# Fitting a helical minibinder to a flavodoxin domain

This site poses a problem of mixed chemistry. A helix displays leucine and phenylalanine side chains, while nearby segments offer arginines, amides and exposed backbone. A binder has to cover the oily surface without stranding the polar groups beside it. The target is a flavodoxin domain-containing protein from Chryseolinea, and the binder is a 75-residue, four-helix miniprotein. Every structure and effect described here is computed rather than measured.

Target sequence: MNTIVVYYSFTNNNEQLAKLLQEKLKCEILKIETVRRRTALSIFLDVLFQRKPAIRPHEMAMERYDRFIFVAPVWAGRMASPLRTFLYEEKNFIVRYSFITLCGGGQDNQRWRLEKELTAILETPPENVTELWIKEVLESKNMDPTKFTTAYRVESKDFERFADKINAFIK

Starting binder sequence: SSEIIKIFIAAIRKLINSDDISPEERKRAIIILDLLLSGPGDADIEEILSDETEELEEVLLLILDAVDNYDFDKN

Predicted structure:
């Protein structure tokens, strides 16, 4: 099985997760880079208007991979817009895939909505959608879980609480 | 997309009325709310706010968090 981890990260949180998955799976990794840097304003507009920001070309031969693992933030219940662009551009090569995210965790039914969004773009359901909730980290530190999830920067030890979910995701 | 804008407006109103933000954050959130209520295009909003992007970063992140906690199924 030839696996690739494909990720987008705004605050390095999901970059740390993607690199952790790559290390555990001993697989290849691809960073999605936007042509124009995302800011809080551009994210706000991307969500509000459902934009597909331009991403930089990559040199990976997508037909070489049997399994795709997508890692990205969730913004307002939707996948991060740079990942949306990637999926539309590469959909013909993406047959078997899963999605994992460090996300705020504030919305009911978010996992189901993410599954529907992915299926609508890729025309096949994901094998797994796993959410790692930053609100649980904030609660463990007595921080308000409703106001700081987007700005919080995970520490490497924060991943210890998610070990069971990460191990279940990669099996 | 008009449904998404309505959700943003509702979430921003809730944020503005909370005791959990600073007076400066509330003032900036009101500016953004007034802009959305005036009938926005994305290019218009981006042009108006672009010079203040660094000053608005914290409040825009608070708004995104407020939308993340909005209950889509109850509304």
């Amino acid at each position: 099985m030839n696996t690739i981890v494909v990720y987008y990260s705004f605050t390095n949180n999901n970059e740390q997760l993607a690199k952790l998955l790559q290390e555990k799976l001993k697989c290849e990794i691809l960073k999605i880079e936007t042509v124009r840097r995302r800011t809080a304003l551009s994210i706000f507009l991307d969500v509000l208007f459902q934009r597909k920001p331009a991403i930089r070309p990559h040199e990976m031969a997508m037909e070489r991979y049997d399994r795709f693992i997508f890692v990205a933030p969730v913004w307002a219940g939707r996948m991060a817009s740079p990942l949306r662009t990637f999926l539309y551009e590469e959909k013909n090569f993406i047959v078997r895939y899963s999605f994992i995210t460090l996300c705020g965790g504030g919305q009911d039914n978010q996992r189901w909505r993410l599954e529907k969004e992915l299926t609508a773009i890729l025309e096949t359901p994901p094998e797994n959608v796993t959410e790692l909730w930053i609100k649980e980290v904030l609660e463990s530190k007595n921080m308000d879980p409703t106001k700081f999830t987007t700005a919080y920067r995970v520490e490497s030890k924060d991943f210890e609480r998610f070990a069971d979910k990460i191990n279940a995701f990669i099996k | 997309s008009s449904e998404i804008i309505k959700i943003f407006i509702a979430a921003i109103r809730k944020l503005i009325n909370s005791d959990d933000i600073s007076p400066e954050e509330r003032k900036r959130a009101i500016i953004i709310l007034d802009l959305l209520l005036s009938g926005p295009g994305d290019a218009d909003i981006e042009e108006i706010l672009s010079d203040e992007t660094e000053e608005l970063e914290e409040v825009l992140l608070l708004i995104l968090d407020a939308v993340d906690n909005y209950d889509f199924d109850k509304n």

At the start, all four binder helices meet the target's hydrophobic stretch from A40 to F49, and the fourth continues toward target A76, Q107 and T150. Substitutions always refer to the binder. Each candidate is built on the current lead, the best design so far, and compared with it.

## The face around target F44 and F49

I4->Q/D42->W/L60->I probably impairs binding severely, according to the prediction. In the first helix, glutamine only grazes target L48 and Q50, against which isoleucine packs. In the third, tryptophan still covers target F49 and R51 but cannot form the aspartate's salt bridge. Binder I60 keeps the leucine's partners, though it branches closer to the backbone. The effects cannot be separated, and the starting design remains the current lead.

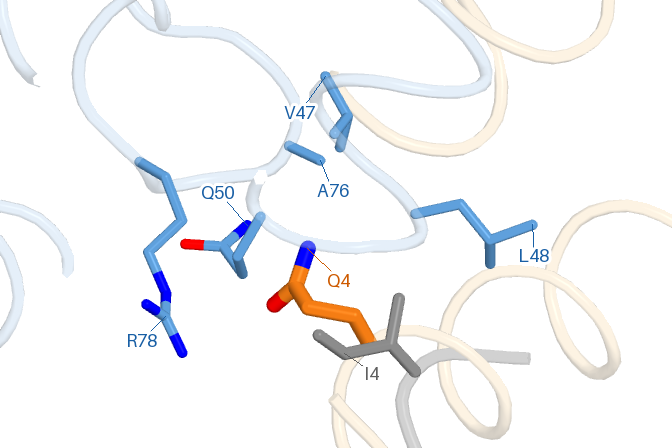
I4->Q near target V47, L48 and Q50, with the old side chain gray, the new one orange and target residues blue. Dashes in these pictures mark polar contacts in a single prediction; some don't hold up in repeat predictions, and the text doesn't count them.

Once I32->D/G41->D/D68->N is considered, binding is expected to fall sharply, and no reliable bound arrangement emerges. In the current lead, binder I32 rests on target F44, G41 sits in a loop skimming target F49, and D68 hydrogen bonds to the target A76 backbone. Placing carboxylates beside aromatic rings may carry a desolvation cost with nothing to repay it.

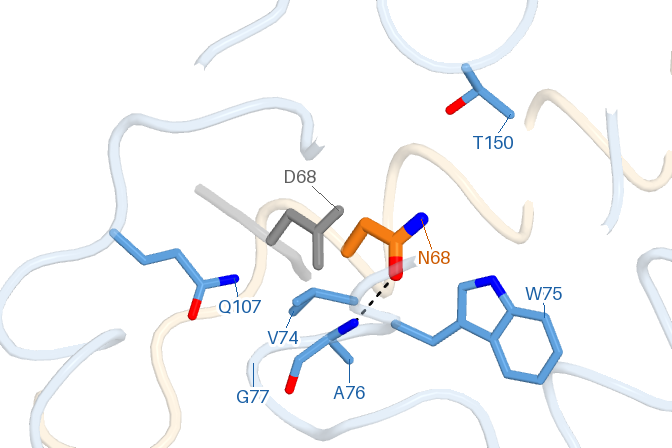
D68->N near target W75, A76, G77 and Q107.

Were the binder to take on I45->V/F72->M, the predicted result would be essentially no change in binding. Valine preserves the third helix's packing against target L45 and F49, suggesting that a slightly smaller branched hydrocarbon suffices. Near the end of the fourth helix, methionine gives up the phenylalanine's contact with target Q107 and merely brushes target R113. Neither substitution is kept.

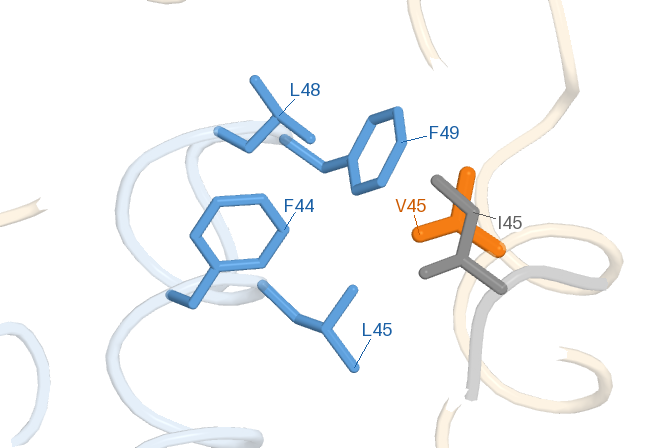
I45->V beside target F44, L45, L48 and F49.

## The fourth helix and its neighbours

E57->A/L61->F is predicted to improve binding. Binder L61 touches target A40 and T150, and phenylalanine keeps these while reaching target F10 and I43. The broader ring plausibly fills a hydrophobic recess that leucine only partly occupies. Position 57 stays marginal to target A40, while binder E52 gains a hydrogen bond to target T39 and D68 gains one to the target G77 backbone. Although neither substitution is tested alone, both pass into the current lead.

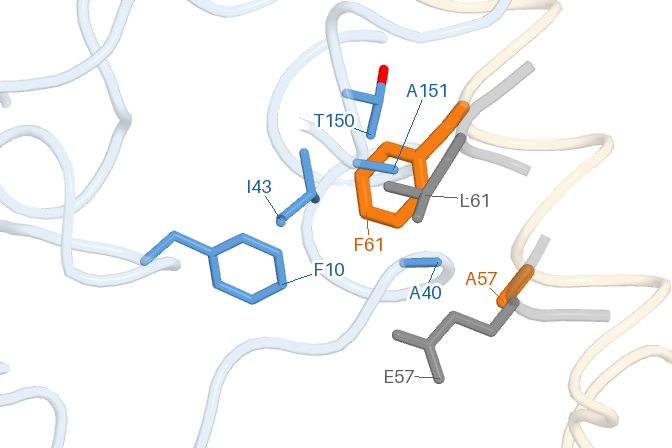
L61->F and E57->A with target F10, A40, I43 and T150.

With D42->L/E46->K/L62->F, expected binding drops far below that of the current lead, and the complex has no dependable model. Binder D42 and E46, on the third helix, both pair with target R51, and the substitutions remove those acids and introduce a positive charge. Binder L62 has no stable target contact, so a bulkier ring there might disturb the binder's own packing. The cause remains unresolved.

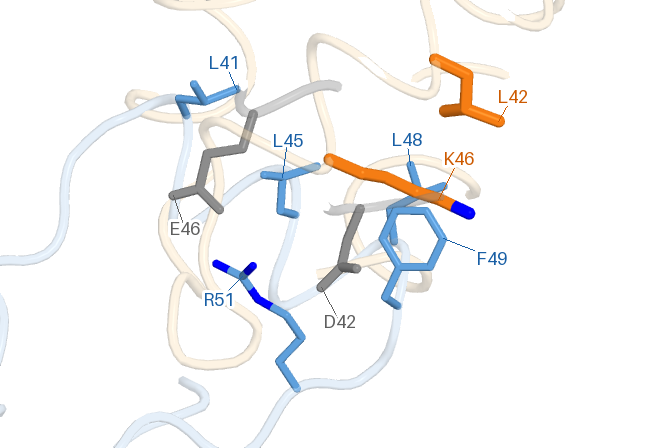
E46->K and D42->L near target L45, F49 and R51, with the variant laid onto the earlier design's pose.

Adopting S38->N/D73->A would bring a predicted loss of binding. Position 38, in the second helix, has no lasting target contact with either side chain. Binder D73 hydrogen bonds to target N109 and forms a salt bridge with target R113, and alanine can do neither. Losing that polar attachment at the end of the fourth helix is the likelier explanation.

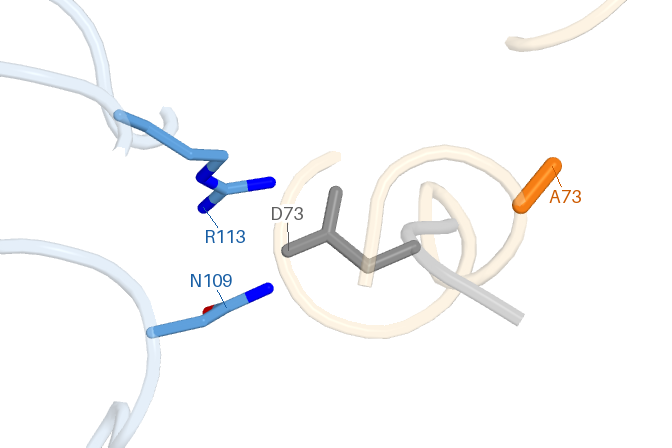
D73->A with target N109 and R113.

D20->N/I45->A/L49->F/D68->S is also predicted to impair binding. Binder A45 still reaches target L45 but loses target F49, whereas phenylalanine at 49 retains the contact with target L41. Serine at 68 stays against target A76 without the hydrogen bonds to target G77 and Q107, and the loop at 20 lets go of target K147. Several small losses may add up here.

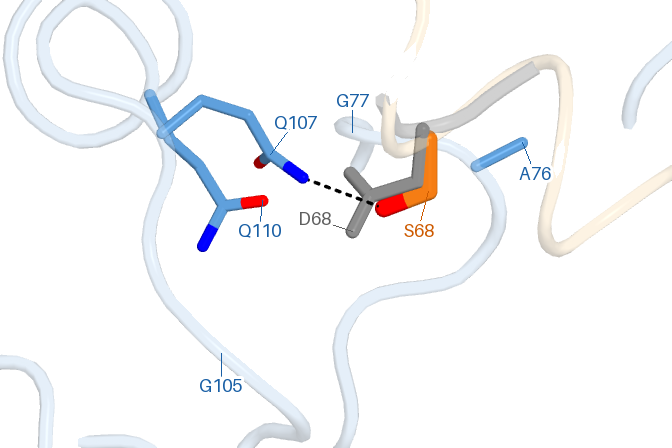
D68->S near target A76, G77 and Q107.

For I45->A/A57->S/L64->K, binding is expected to decrease greatly, with no trustworthy placement of the binder. In the current lead, binder L64 lies against target F44 and V47, so lysine would bring a charge onto hydrophobic surface. Alanine at 45 also withdraws bulk from the same face, while position 57 is peripheral. Weaker hydrophobic coverage is a reasonable inference.

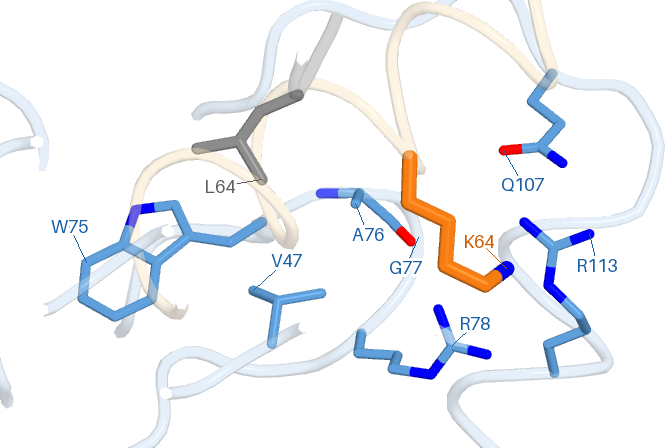
L64->K near target V47, W75 and A76, with the variant laid onto the earlier design's pose.

Were the binder to carry F8->H/D68->G/F72->D, the result would be an improvement in modelled binding. Where binder F72 only leans on target R113, aspartate forms a salt bridge with it and hydrogen bonds to the backbone of target D108, N109 and Q110. A compact carboxylate suits a run of backbone amides beside an arginine. Binder D71 also gains a salt bridge to target R78.

There are concessions: G68 gives up the aspartate's hydrogen bonds, and H8 keeps target L48 but loses target F44 and V47. The new polar network plausibly outweighs them, though no substitution is isolated. This candidate becomes the current lead.

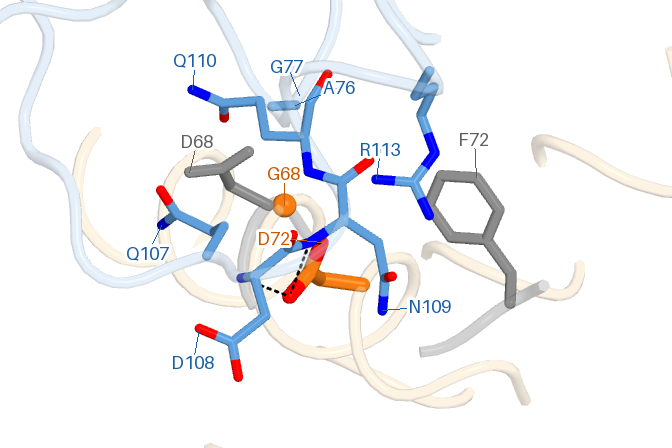
F72->D and D68->G with target A76, Q107, D108, N109, Q110 and R113, with the old binder laid onto the new pose.

## The hydrophobic centre and its flanks

H8->Y/G41->M/I45->S is predicted to weaken binding greatly. Tyrosine restores contact with target F44 and V47 and adds backbone hydrogen bonds, and methionine also reaches target F44. However, serine at 45 leaves target L45 and F49, and binder D42 loses its hold on target F49 and R51. Added contacts apparently do not compensate for a third helix that has come loose.

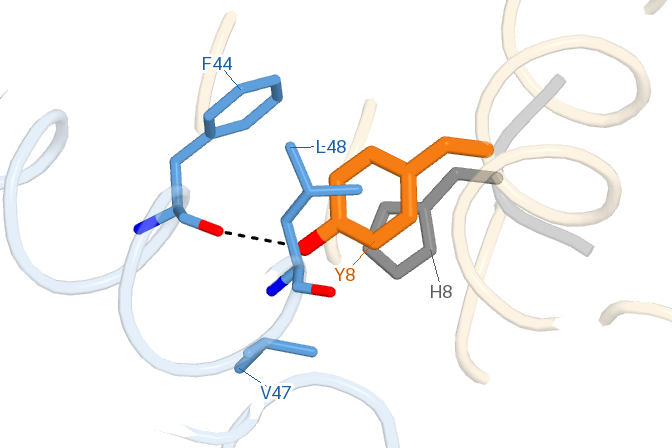
H8->Y beside target F44, V47 and L48.

Once E46->D/F61->P/G68->D/D71->P is introduced, expected binding falls steeply and the binder sits differently. Binder D46 keeps the salt bridge to target R51 but no longer packs against target L45. Positions 61, 68 and 71 make no sustained contact, forfeiting the recess at target F10 and the pairing with target R78 and R113. Proline lacks the amide hydrogen that a helix needs, so these prolines probably distort the fourth helix.

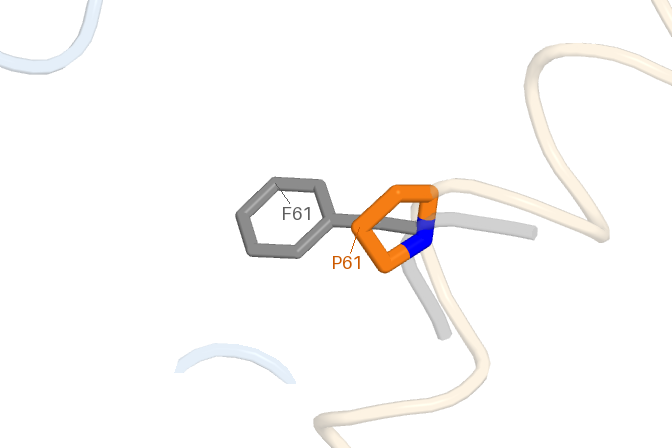
F61->P, with the old binder laid onto the new pose and no target residue close enough to draw.

Taking on L49->F/A57->M/L64->Q/D72->N would mean a large predicted loss of binding, leaving the docking uncertain. Binder L64 now lies among target I43, F44, V47 and A76, a poor setting for a polar amide. Asparagine at 72 resembles aspartate in shape but has no charge to offer target R113. Either could matter, as could the extra bulk at 49 and 57.

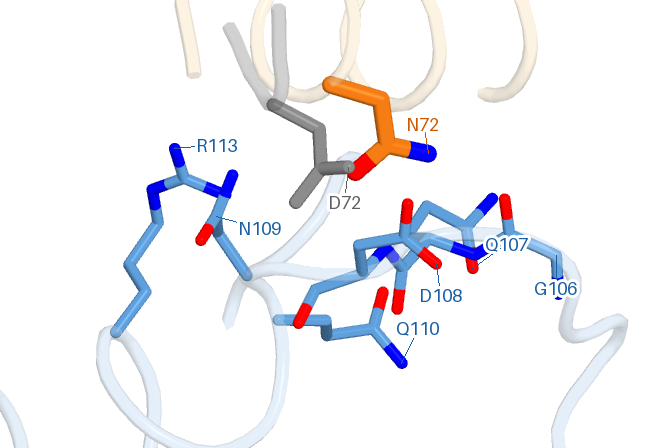
D72->N near target Q107, D108, N109 and R113, with the variant laid onto the earlier design's pose.

E46->Q/V67->T/K74->F is predicted to impair binding severely, again without a credible complex. Glutamine neutralizes a partner of target R51, threonine puts a hydroxyl where binder V67 meets target A76, and phenylalanine replaces a lysine with no steady role at the interface. The first two changes are modest, and the contacts do not explain so large an effect.

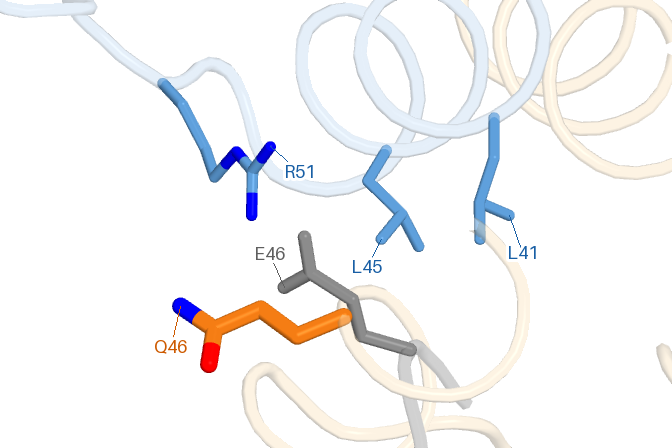
E46->Q near target L41, L45 and R51, with the variant laid onto the earlier design's pose.

With D42->L/L49->W, binding is expected to lie far below that of the current lead, and no bound position is well supported. Leucine at 42 removes a salt bridge to target R51. Tryptophan is much larger than binder L49, which fits against target L41, and may crowd that spot. This would agree with the predicted losses in both candidates carrying phenylalanine there, although each has other substitutions.

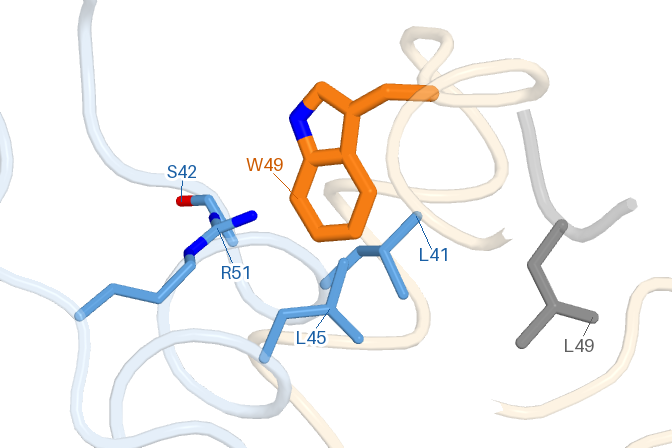
L49->W near target L41, S42 and L45, with the variant laid onto the earlier design's pose.

Were K14->Q/I45->F/F61->E/N69->K adopted, computed binding would suffer heavily, with no convincing fit. Glutamate would replace the ring that lies against target F10 and I43 with a charge. Phenylalanine at 45 may be too large beside target L45 and F49, and lysine displaces the asparagine that hydrogen bonds to target Q107. Binder K14 has no persistent target contact, so the other changes are likelier causes.

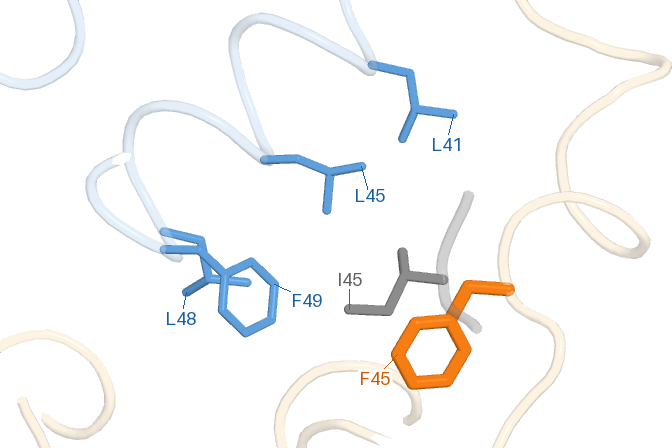
I45->F near target L45, L48 and F49, with the variant laid onto the earlier design's pose.

## The surface from target A40 to R51

E25->K/P40->A/L60->F/D71->E is predicted to improve binding. Binder F60 meets the same target residues as leucine, A40, L41 and F44, and its ring may cover them more fully. Binder E71 keeps the salt bridge to target R78 but leaves target R113. Position 25 stays off the interface, and binder position 40 still only skims target F49. Binder L36 and L64 both lose target F44, so the contacts alone do not account for the gain. All four substitutions enter the current lead.

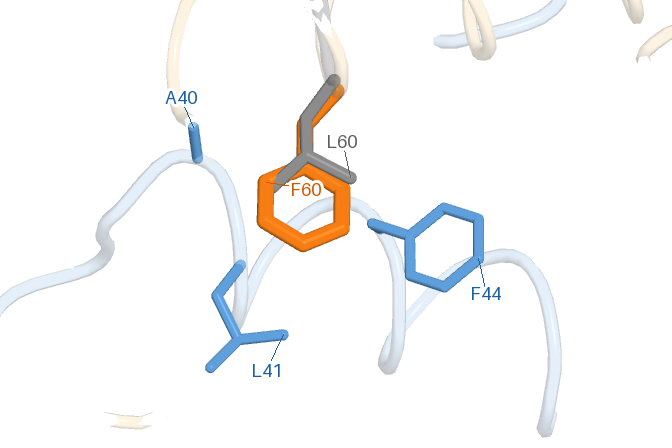
L60->F against target A40, L41 and F44.

Once E52->M/N75->L is considered, binding is expected to stay about level. Methionine abandons the hydrogen bonds from binder E52 to the backbone of target A40 and L41. At the binder's tail, leucine gains packing against target N109, W112 and R113, and binder E71 picks up a salt bridge with that arginine. The gains and losses may cancel, and the candidate is set aside.

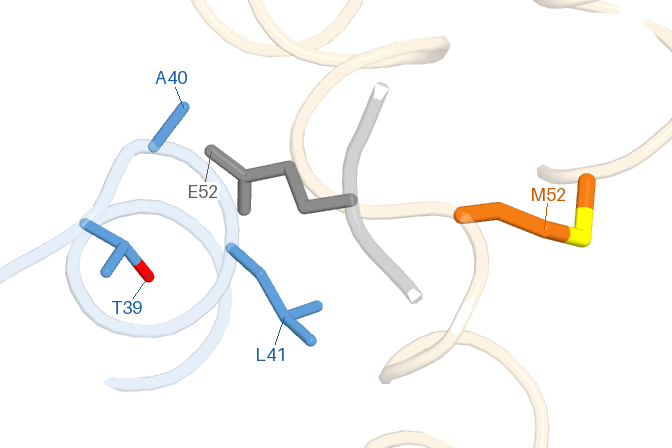
E52->M near target T39, A40 and L41.

Were the binder to take on D42->L/E46->K/S50->K/D65->E, predicted binding would be about unchanged. Binder L42 packs against target L45, F49 and R51, while K46 keeps target L45 but places its charge near the arginine. Positions 50 and 65 remain marginal. The salt bridges to target R51 are therefore dispensable in this background, perhaps offset by leucine's packing, which cautions against blaming their loss alone for earlier declines. The current lead stands.

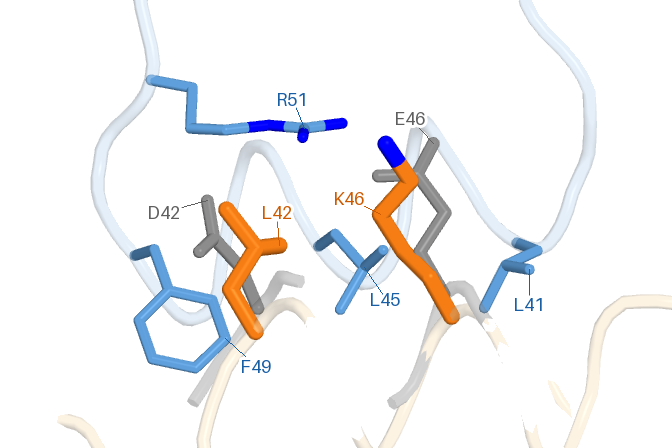
D42->L and E46->K with target L41, L45, F49 and R51.

## What this target wants from a binder

The best design carries F8->H/E25->K/P40->A/E57->A/L60->F/L61->F/D68->G/D71->E/F72->D. It is predicted to bind far better than the starting design, with a confidently modelled interface.

Final binder sequence: SSEIIKIHIAAIRKLINSDDISPEKRKRAIIILDLLLSGAGDADIEEILSDETEELAEVFFLILDAVGNYEDDKN

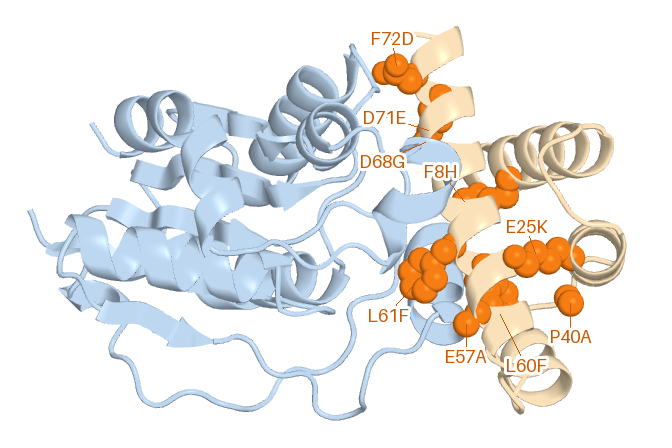
The whole final complex, with the target pale blue, the binder pale orange and side chains that differ from the start shown as orange spheres.

The predictions favor a hydrophobic centre with well-matched side chains. Phenylalanines at binder 60 and 61 cover target F10, A40, L41, I43 and F44. Leucine suits binder 49 and 64, and isoleucine or valine suits 45, against target L45 and F49. Binder I4, I5, I32, I63 and V67 complete the nonpolar face, while position 8 accommodates histidine.

At the polar edge, the predictions favor aspartate at binder 72, facing the backbone of target D108 and N109 and the charge of R113, with an acid at 71 for target R78. The acids at binder 42 and 46 pair with target R51 but appear replaceable in the final background.

Candidates fare worse in the predictions when they put polar or charged groups at binder 32, 61 or 64, alanine, serine or phenylalanine at 45, aromatic bulk at 49, or prolines within the fourth helix. Because every substitution is tested alongside others, these preferences remain inferences about individual positions.